Target, a HEAT repeat protein from Lachnospiraceae: MFGSKEASEDKLKKMVEKGKWDKLRKQYLDSDKTTQVALAKACAASRNDGSVNILTSLLEVDDVDVKIAAVTSLGEVGDDHVTALIRQLSVKTPADQTELKAAITKALEKIVERA

Starting antibody Fv, numbered sequentially along each chain: VH: EVQLVESGGGLVQPGGSLRLSCAASGFTFSKYYMNWVRQAPGKGLEWVGEIKSKAAGYTTHYAESVKGRFTISRDDSKNSLYLQMNSLKTEDTAVYYCARGGVTLNGLELPLFPFDPWGQGTTVTVSS VL: DIVMTQTPLSLSVTPGQPASISCKSSQSLLDRNEGLPLNWVLQKPGQSPQRLIYEASVRASGVPDRFSGSGSGTDFTLKISRVEAEDVGVYYCMQSYDGVTFGQGTKLEIK

Structure prediction before any mutation:
């Protein structure tokens, strides 16, 4: 009965909108890549600290597509308090991961304009 | 849309003065550093200087070729950038562009690429 | 002052062929938690300069993926995998590490 669950982005988005943060983290945060990408995208539906915390946890996943989805959603919902974390991701990102570097910079641009 | 529009260019004699303006719209002007860049006829781009944001203390930096003669200022309430040019020389003849620069947030200078957008330029001709 | 040296200063390229522009800085351009401060701008004939590549490798909005940037330290490269007629213009690298300086420009023409 333990282990990660799989879910669609639409299901996860409804849970985000309802603020089911503990359930989201416990059931989906340590799931397969496809579900982690869906979770990252779903977290863009809320600016609550619960979304931001899940997104920053997803940045630690060793998968470039998960990192892109998570940082993109942080650009939509993060505030100026996460900018140092996003910058540190950029510094650690290899130069040949140009898509991730682009997503990071665009997320910072969105946060700056919103702040 | 994000826009920059320069004005105030013209013909001036050596030793004269001229003030250029750059009107900004479509973004939060006060958060960004701003730059002046010039291009002499048939030549490449030459940075003139920058002015930082309020959060970074409005500090200014200039290329050596213009230090002591040019002054950059800004008025955030008018979304406007200015270049005061004194003691003009014939080598100051150029198209002058303004360009949006970087930003400081939470004490970090963020490397949001400077020089996007650029204005359309205003022409300064320094001639006897 | 950091000197930016571009090579070649002029390129004449058959459409569909690749192009490569080198940019070397007189000092290492380090990422100081602020991004790699090497940028490329394009000035098309009769137009203002426009942003092309920033942080050495990040394409600006609307820039086709046939453009790519790379490099670190003192050595940087802009590549166009398949040149098109709309790519004509002058390409400048620029550093924003200590003040701002531009390379001399590389004029791209179609054969």
């Amino acid at each position: 009965m333990f282990g990660s669950k799989e879910a669609s982005e639409d299901k996860l988005k409804k849970m985000v909108e309802k603020g089911k943060w503990d359930k989201l983290r416990k059931q989906y945060l340590d799931s397969d890549k496809t579900t982690q990408v869906a979770l990252a995208k779903a977290c863009a539906a809320s600016r609550n600290d619960g979304s931001v915390n899940i997104l920053t946890s997803l940045l630690e996943v060793d998968d470039v597509d998960v990192k892109i989805a998570a940082v993109t959603s942080l650009g939509e919902v993060g505030d100026d308090h996460v900018t140092a974390l996003i910058r540190q991701l950029s510094v650690k990102t290899p130069a040949d991961q140009t898509e991730l570097k682009a997503a990071i910079t665009k997320a910072l641009e969105k946060i700056v304009e919103r702040a | 849309e994000v826009q920059l529009v320069e004005s105030g260019g013209g013909l001036v004699q050596p030793g004269g003065s001229l003030r250029l303006s750059c009107a900004a719209s479509g973004f939060t002007f006060s958060k960004y550093y701003m730059n002046w860049v010039r291009q002499a006829p048939g030549k490449g781009l030459e940075w003139v200087g920058e002015i930082k944001s309020k959060a970074a203390g409005y500090t200014t930096h200039y290329a050596e070729s213009v230090k002591g003669r040019f002054t950059i200022s800004r008025d955030d309430s008018k979304n406007s950038l200015y270049l005061q040019m004194n003691s003009l020389k014939t080598e100051d003849t150029a198209v002058y562009y303004c360009a949006r620069g970087g930003v400081t947030l939470n004490g970090l200078e963020l490397p949001l690429f400077p020089f996007d957008p650029w204005g359309q330029g205003t022409t300064v001709t320094v001639s006897s | 002052d950091i000197v930016m040296t571009q090579t070649p200063l002029s390129l004449s390229v058959t459409p569909g062929q690749p192009a490569s522009i080198s940019c070397k800085s007189s000092q290492s351009l380090l990422d100081r938690n602020e991004g790699l401060p090497l940028n490329w701008v394009l000035q098309k004939p009769g137009q203002s300069p426009q942003r092309l590549i920033y942080e050495a490798s990040v394409r600006a909005s609307g820039v086709p993926d046939r453009f790519s940037g790379s490099g670190s330290g003192t050595d940087f490269t802009l590549k166009i995998s398949r040149v098109e007629a709309e790519d004509v213009g002058v390409y400048y690298c620029m550093q924003s590490y200590d003040g701002v300086t531009f390379g001399q420009g590389t004029k791209l023409e179609i054969k």

All structures and effects below are a prediction model's expectations, not measurements, and real binding may differ.

## Step 1

VH V103F + VL G35L is predicted to improve binding and becomes the baseline. In CDR-H3, VH Val103 reaches only target Val112, whereas the phenylalanine ring also covers Leu108 and Glu109 on the same helix. VL Leu35 just grazes target Ser90 and Val91. Broader nonpolar packing plausibly outweighs the lost salt bridge between VL Glu55 and target Arg87, though neither replacement is tested alone.

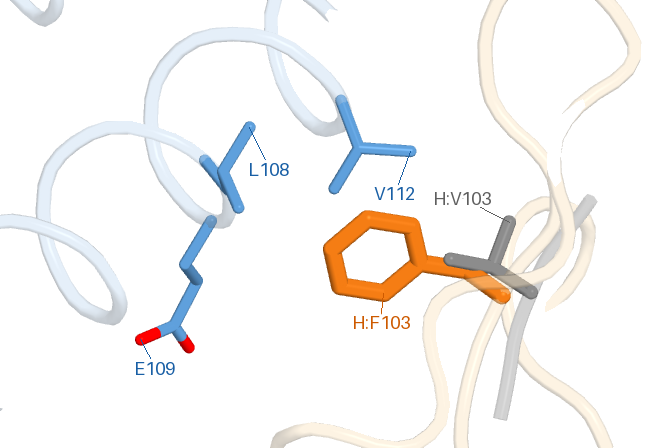
VH V103F beside target Leu108, Glu109 and Val112, with the old side chain gray, the new one orange and the target blue. Here and below, any dashes link polar atoms that lie close in one sampled model; the text follows the consensus of the predictions, so the two can differ.

## Step 2

VH K31L + VL E34Y brings a large predicted loss. In the baseline, VH Lys31 hydrogen-bonds to the backbone of target Ala115, and VL Glu34 pairs with target Arg87. The variant has no reliable placement, but leucine's side chain cannot donate that hydrogen bond, and tyrosine lacks the charge.

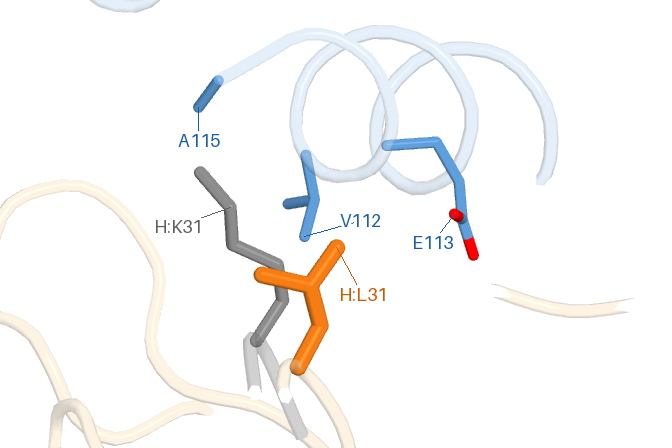
VH K31L with target Val112, Glu113 and Ala115.

## Step 3

VH F103V + VL V58I is predicted to weaken binding. Back at valine, VH 103 keeps target Val112 but gives up Leu108 and Glu109. VL Ile58, despite its extra carbon, holds target Lys101 and loses Ala102. Thinner packing at either site could be responsible.

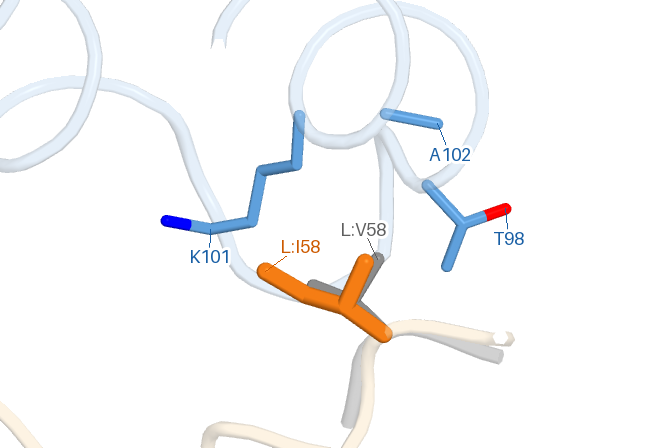
VL V58I near target Thr98, Lys101 and Ala102.

## Step 4

With VH R100G + VH L105F + VL E55A, predicted binding falls sharply. No dependable complex emerges, leaving only the old contacts as clues. The replacements remove salt bridges from VH Arg100 to target Glu109 and from VL Glu55 to target Lys101. Phenylalanine may also crowd the space VH Leu105 fills among target Asp80, Thr83, Ile111 and Val112.

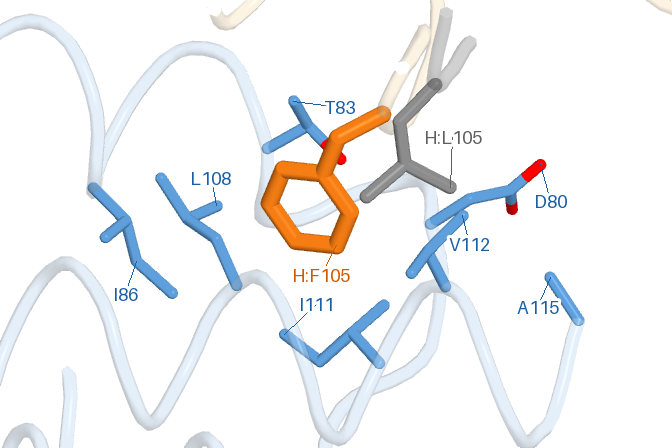
VH L105F laid onto the baseline pose, among target Asp80, Thr83, Ile111 and Val112.

## Step 5

VH L112K + VH F113Y is predicted to impair binding severely, and the docking becomes uncertain. The original side chains both rest on target Thr105, the leucine also reaching Leu108 and the phenylalanine Glu109. Burying a charge and a hydroxyl there is probably costly.

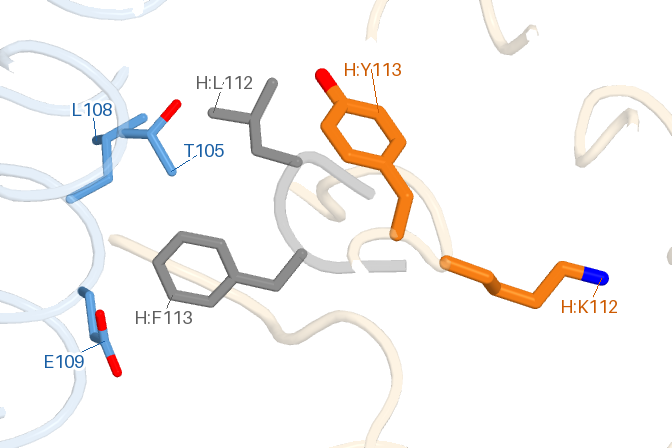
VH L112K + VH F113Y overlaid on the baseline pose, with target Thr105, Leu108 and Glu109.

## Step 6

VH Y32H + VH F113K + VL L35S gives a large predicted loss, with no trustworthy pose. Histidine may miss the hydrogen bond VH Tyr32 makes to target Glu113, and lysine lacks the flat face VH Phe113 lays on target Thr105 and Glu109. VL Leu35 has little contact to lose.

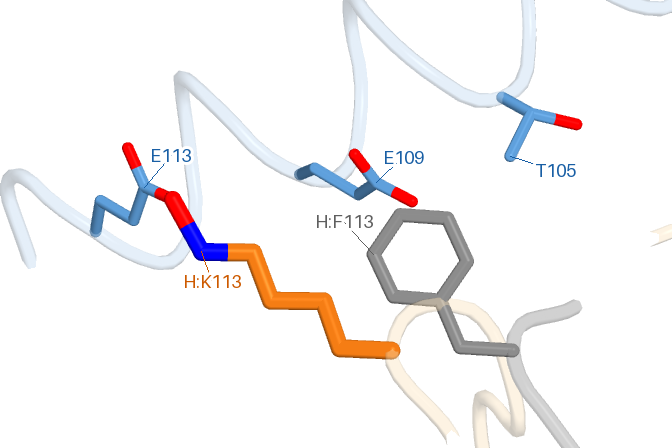
VH F113K with target Thr105, Glu109 and Glu113.

## Step 7

VH K31R + VH L110I leaves predicted binding about unchanged, so the baseline stays. VH Arg31 extends lysine's backbone hydrogen bonding from target Ala115 to Val112 and Glu113. Meanwhile VH Ile110 only skims target Arg87 and Leu108, where leucine packs properly. The effects may cancel.

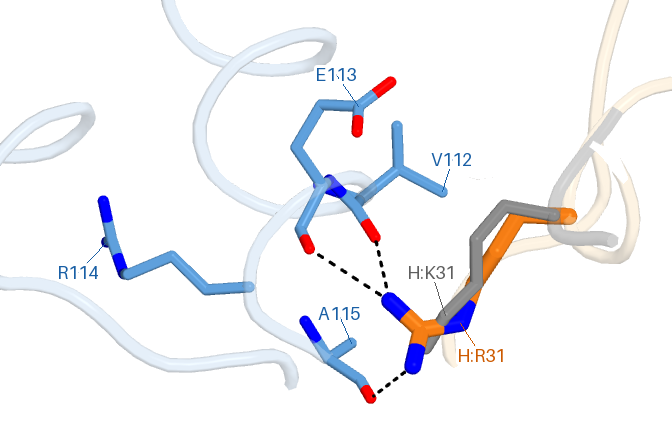
VH K31R alongside target Val112 through Ala115.

## Step 8

VH R100N + VH F113H is predicted to weaken binding greatly. Both original residues engage target Glu109, the arginine by charge and the phenylalanine by packing. The new arrangement is unresolved, but a short, neutral asparagine cannot keep the salt bridge, and histidine offers a more polar ring.

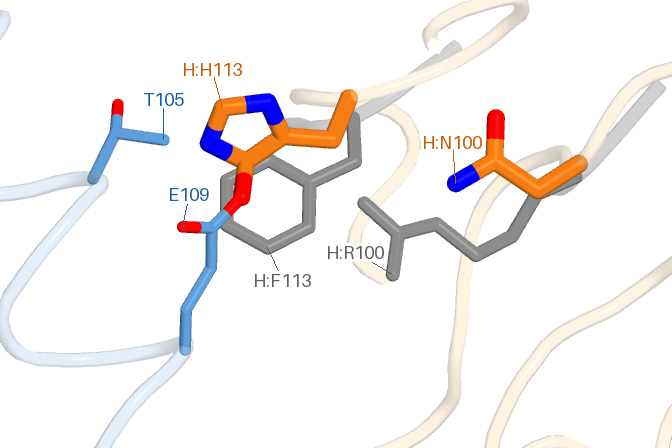
VH R100N + VH F113H near target Thr105 and Glu109.

## Step 9

For VH T28H + VH K31L, the predicted loss is large and the pose unreliable. VH Thr28 hydrogen-bonds to target Glu113, and VH Lys31 to the Ala115 backbone at the target's end. Together with step 2, this suggests that CDR-H1's polar contacts matter.

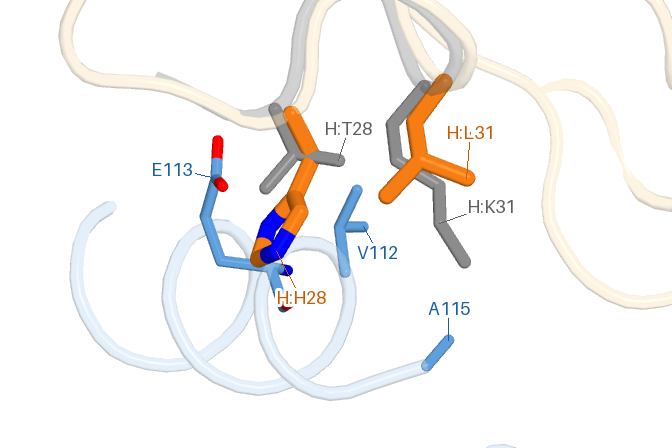
VH T28H + VH K31L beside target Val112, Glu113 and Ala115.

## Step 10

VH F103V + VL L35N is predicted to impair binding. VL Asn35 gains a hydrogen bond to target Arg87, but VH Val103 again loses target Leu108 and Glu109. The reversion has now fared worse with different partners, which supports a role for the ring without isolating it.

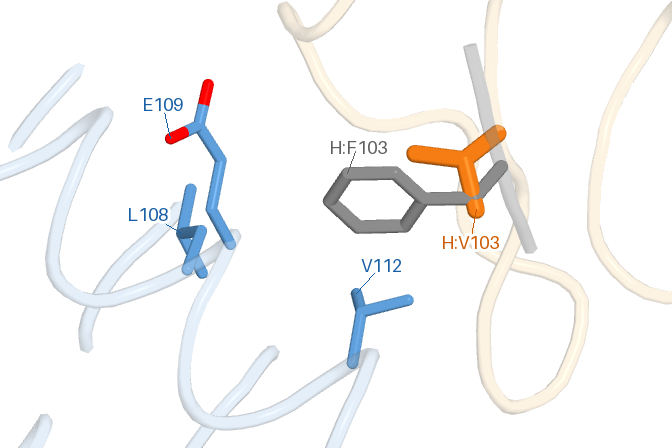
VH F103V against target Leu108, Glu109 and Val112.

## Step 11

VH P114G + VL E34G yields a predicted gain, and both replacements are carried forward. VH 114 has no lasting target contact as either residue, and VL Gly34 forfeits glutamate's salt bridge to target Arg87. The contacts do not explain this result, although glycine might let the loops settle differently.

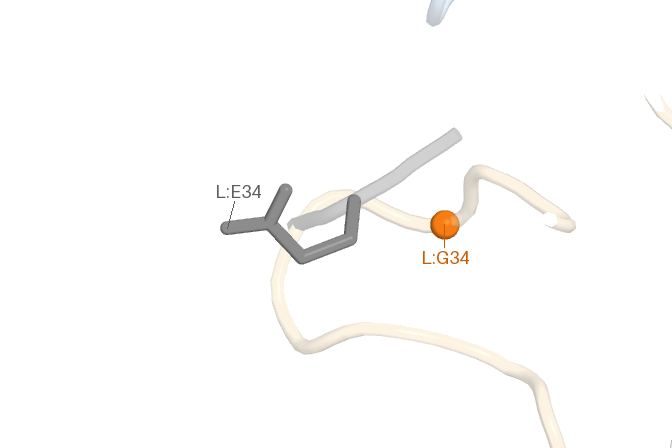
VL E34G, with the old binder laid onto the new pose and no target residue close enough to draw.

## Step 12

VL N33I + VL L35K produces a steep predicted loss, and the antibody cannot be placed reliably. In the baseline, VL Asn33 brushes target Arg87 and Val91, while VL Leu35 rests on that valine. Lysine would bring positive charge near the arginine, and isoleucine offers it no polar partner.

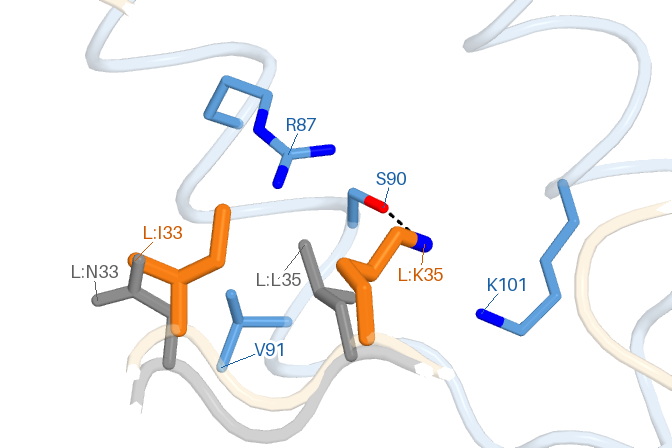
VL N33I + VL L35K near target Arg87, Ser90, Val91 and Lys101.

## Step 13

VL D31W + VL N33D + VL L35G is predicted to strengthen binding greatly and becomes the baseline. VL Asp33 turns a glancing contact with target Arg87 into a salt bridge, and VL Glu55 pairs with that arginine again. VL Arg59 gains a hydrogen bond to target Thr98, while VL Ser57 loses its bond to target Ala95. VL Gly35 gives up most packing against target Val91, and VL Trp31 makes no steady contact. Charge pairing is a likely explanation, but the individual contributions cannot be separated.

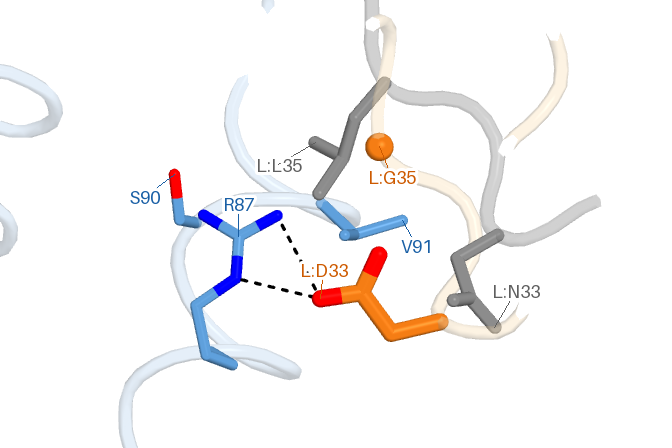
VL N33D + VL L35G with target Arg87, Ser90 and Val91.

## Step 14

VH F103Y + VH L105V + VH L110K causes a large predicted loss, without a credible pose. Tyrosine adds a hydroxyl near target Leu108 and Val112, and valine shortens the reach toward target Ile111. Lysine puts a like charge where VH Leu110 lies against target Arg87. Any of these could hurt.

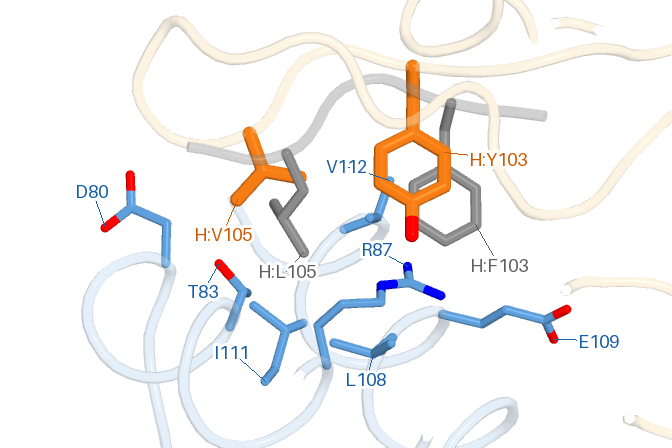
VH F103Y + VH L105V among target Asp80, Thr83, Leu108, Ile111 and Val112.

## Step 15

VH L112W + VL S57V + VL V58I is predicted to impair binding heavily. Yet VH Trp112 packs more fully against target Arg87, VL Val57 settles on target Lys101, and VL Ile58 keeps valine's contacts. The hydrogen bond from VL Arg59 to target Thr98 disappears, but that hardly explains so large a drop.

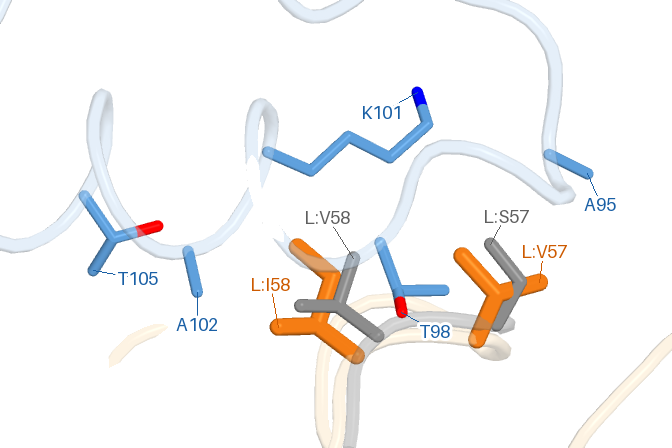
VL S57V + VL V58I near target Ala95, Thr98, Lys101 and Ala102.

## Step 16

After VH F27W + VH L105R, predicted binding is far weaker and the complex is poorly defined. VH Phe27 only grazes target Glu113, whereas VH Leu105 nestles against target Ile111 and Val112. Arginine probably suits that nonpolar patch badly despite nearby target Asp80, though tryptophan could also distort CDR-H1.

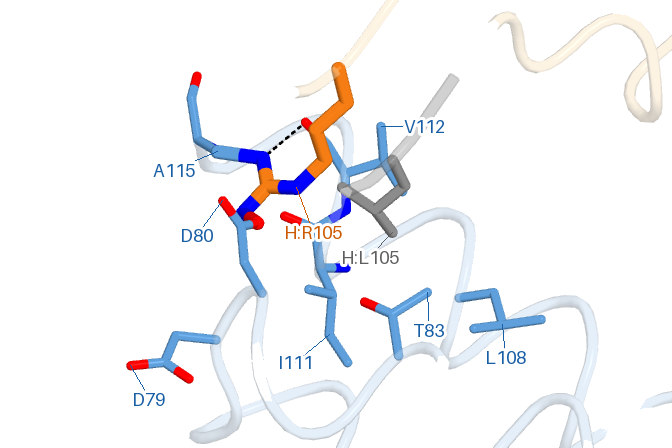
VH L105R among target Asp80, Thr83, Ile111 and Val112.

## Step 17

VL G35M + VL E55D leads to a large predicted loss. VL Asp55 hydrogen-bonds to target Thr105 instead of pairing with Arg87, and VL Met35 merely skims target Ser90 and Leu108. VL Arg59 also lets go of target Thr98. Aspartate keeps the charge but may lack the reach, or methionine may shift the fit.

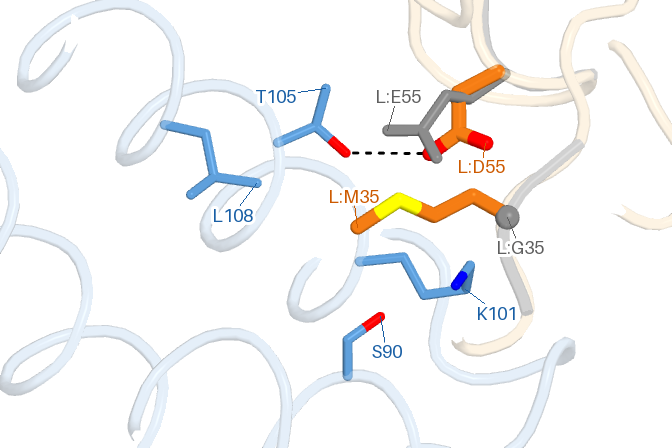
VL G35M + VL E55D near target Ser90, Lys101, Thr105 and Leu108, with the old binder laid onto the new pose.

## What the predictions favor

The best design comes from step 13 and is predicted to bind far better than the start. It carries VH V103F + VH P114G + VL D31W + VL N33D + VL E34G, with VL 35 back at glycine.

Final sequence: VH: EVQLVESGGGLVQPGGSLRLSCAASGFTFSKYYMNWVRQAPGKGLEWVGEIKSKAAGYTTHYAESVKGRFTISRDDSKNSLYLQMNSLKTEDTAVYYCARGGFTLNGLELPLFGFDPWGQGTTVTVSS VL: DIVMTQTPLSLSVTPGQPASISCKSSQSLLWRDGGLPLNWVLQKPGQSPQRLIYEASVRASGVPDRFSGSGSGTDFTLKISRVEAEDVGVYYCMQSYDGVTFGQGTKLEIK

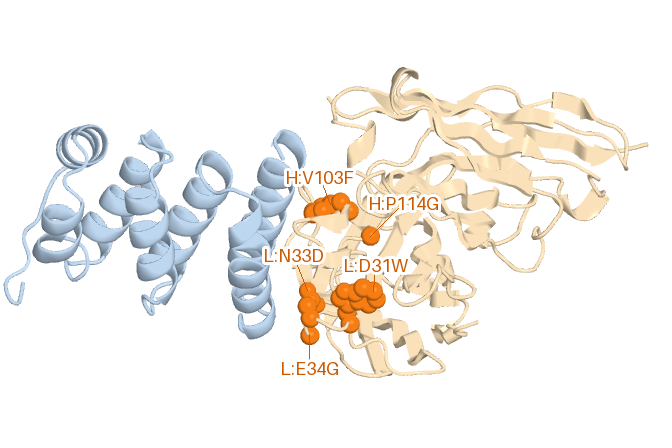
The final complex, target pale blue and binder pale orange, with side chains that differ from the start as orange spheres.

The predictions favor a hydrophobic CDR-H3 with polar contacts around it. VH Phe103 covers target Leu108, Glu109 and Val112, while VH Leu105 fits among target Asp80, Thr83, Ile111 and Val112. VH Leu110 lies on target Arg87, and VH Phe113 and VL Tyr54 on target Thr105. Around these, acidic VL Asp33 and Glu55 pair with target Arg87, and hydrogen-bonding VH Thr28, Lys31 and Tyr32 hold target Glu113 and the Ala115 backbone.

Because the replacements come in groups, what to avoid is an inference: positive charge at the hydrophobic CDR-H3 positions, resizing VH Leu105, leucine at VH 31, removing VH Arg100, and shortening VL Glu55.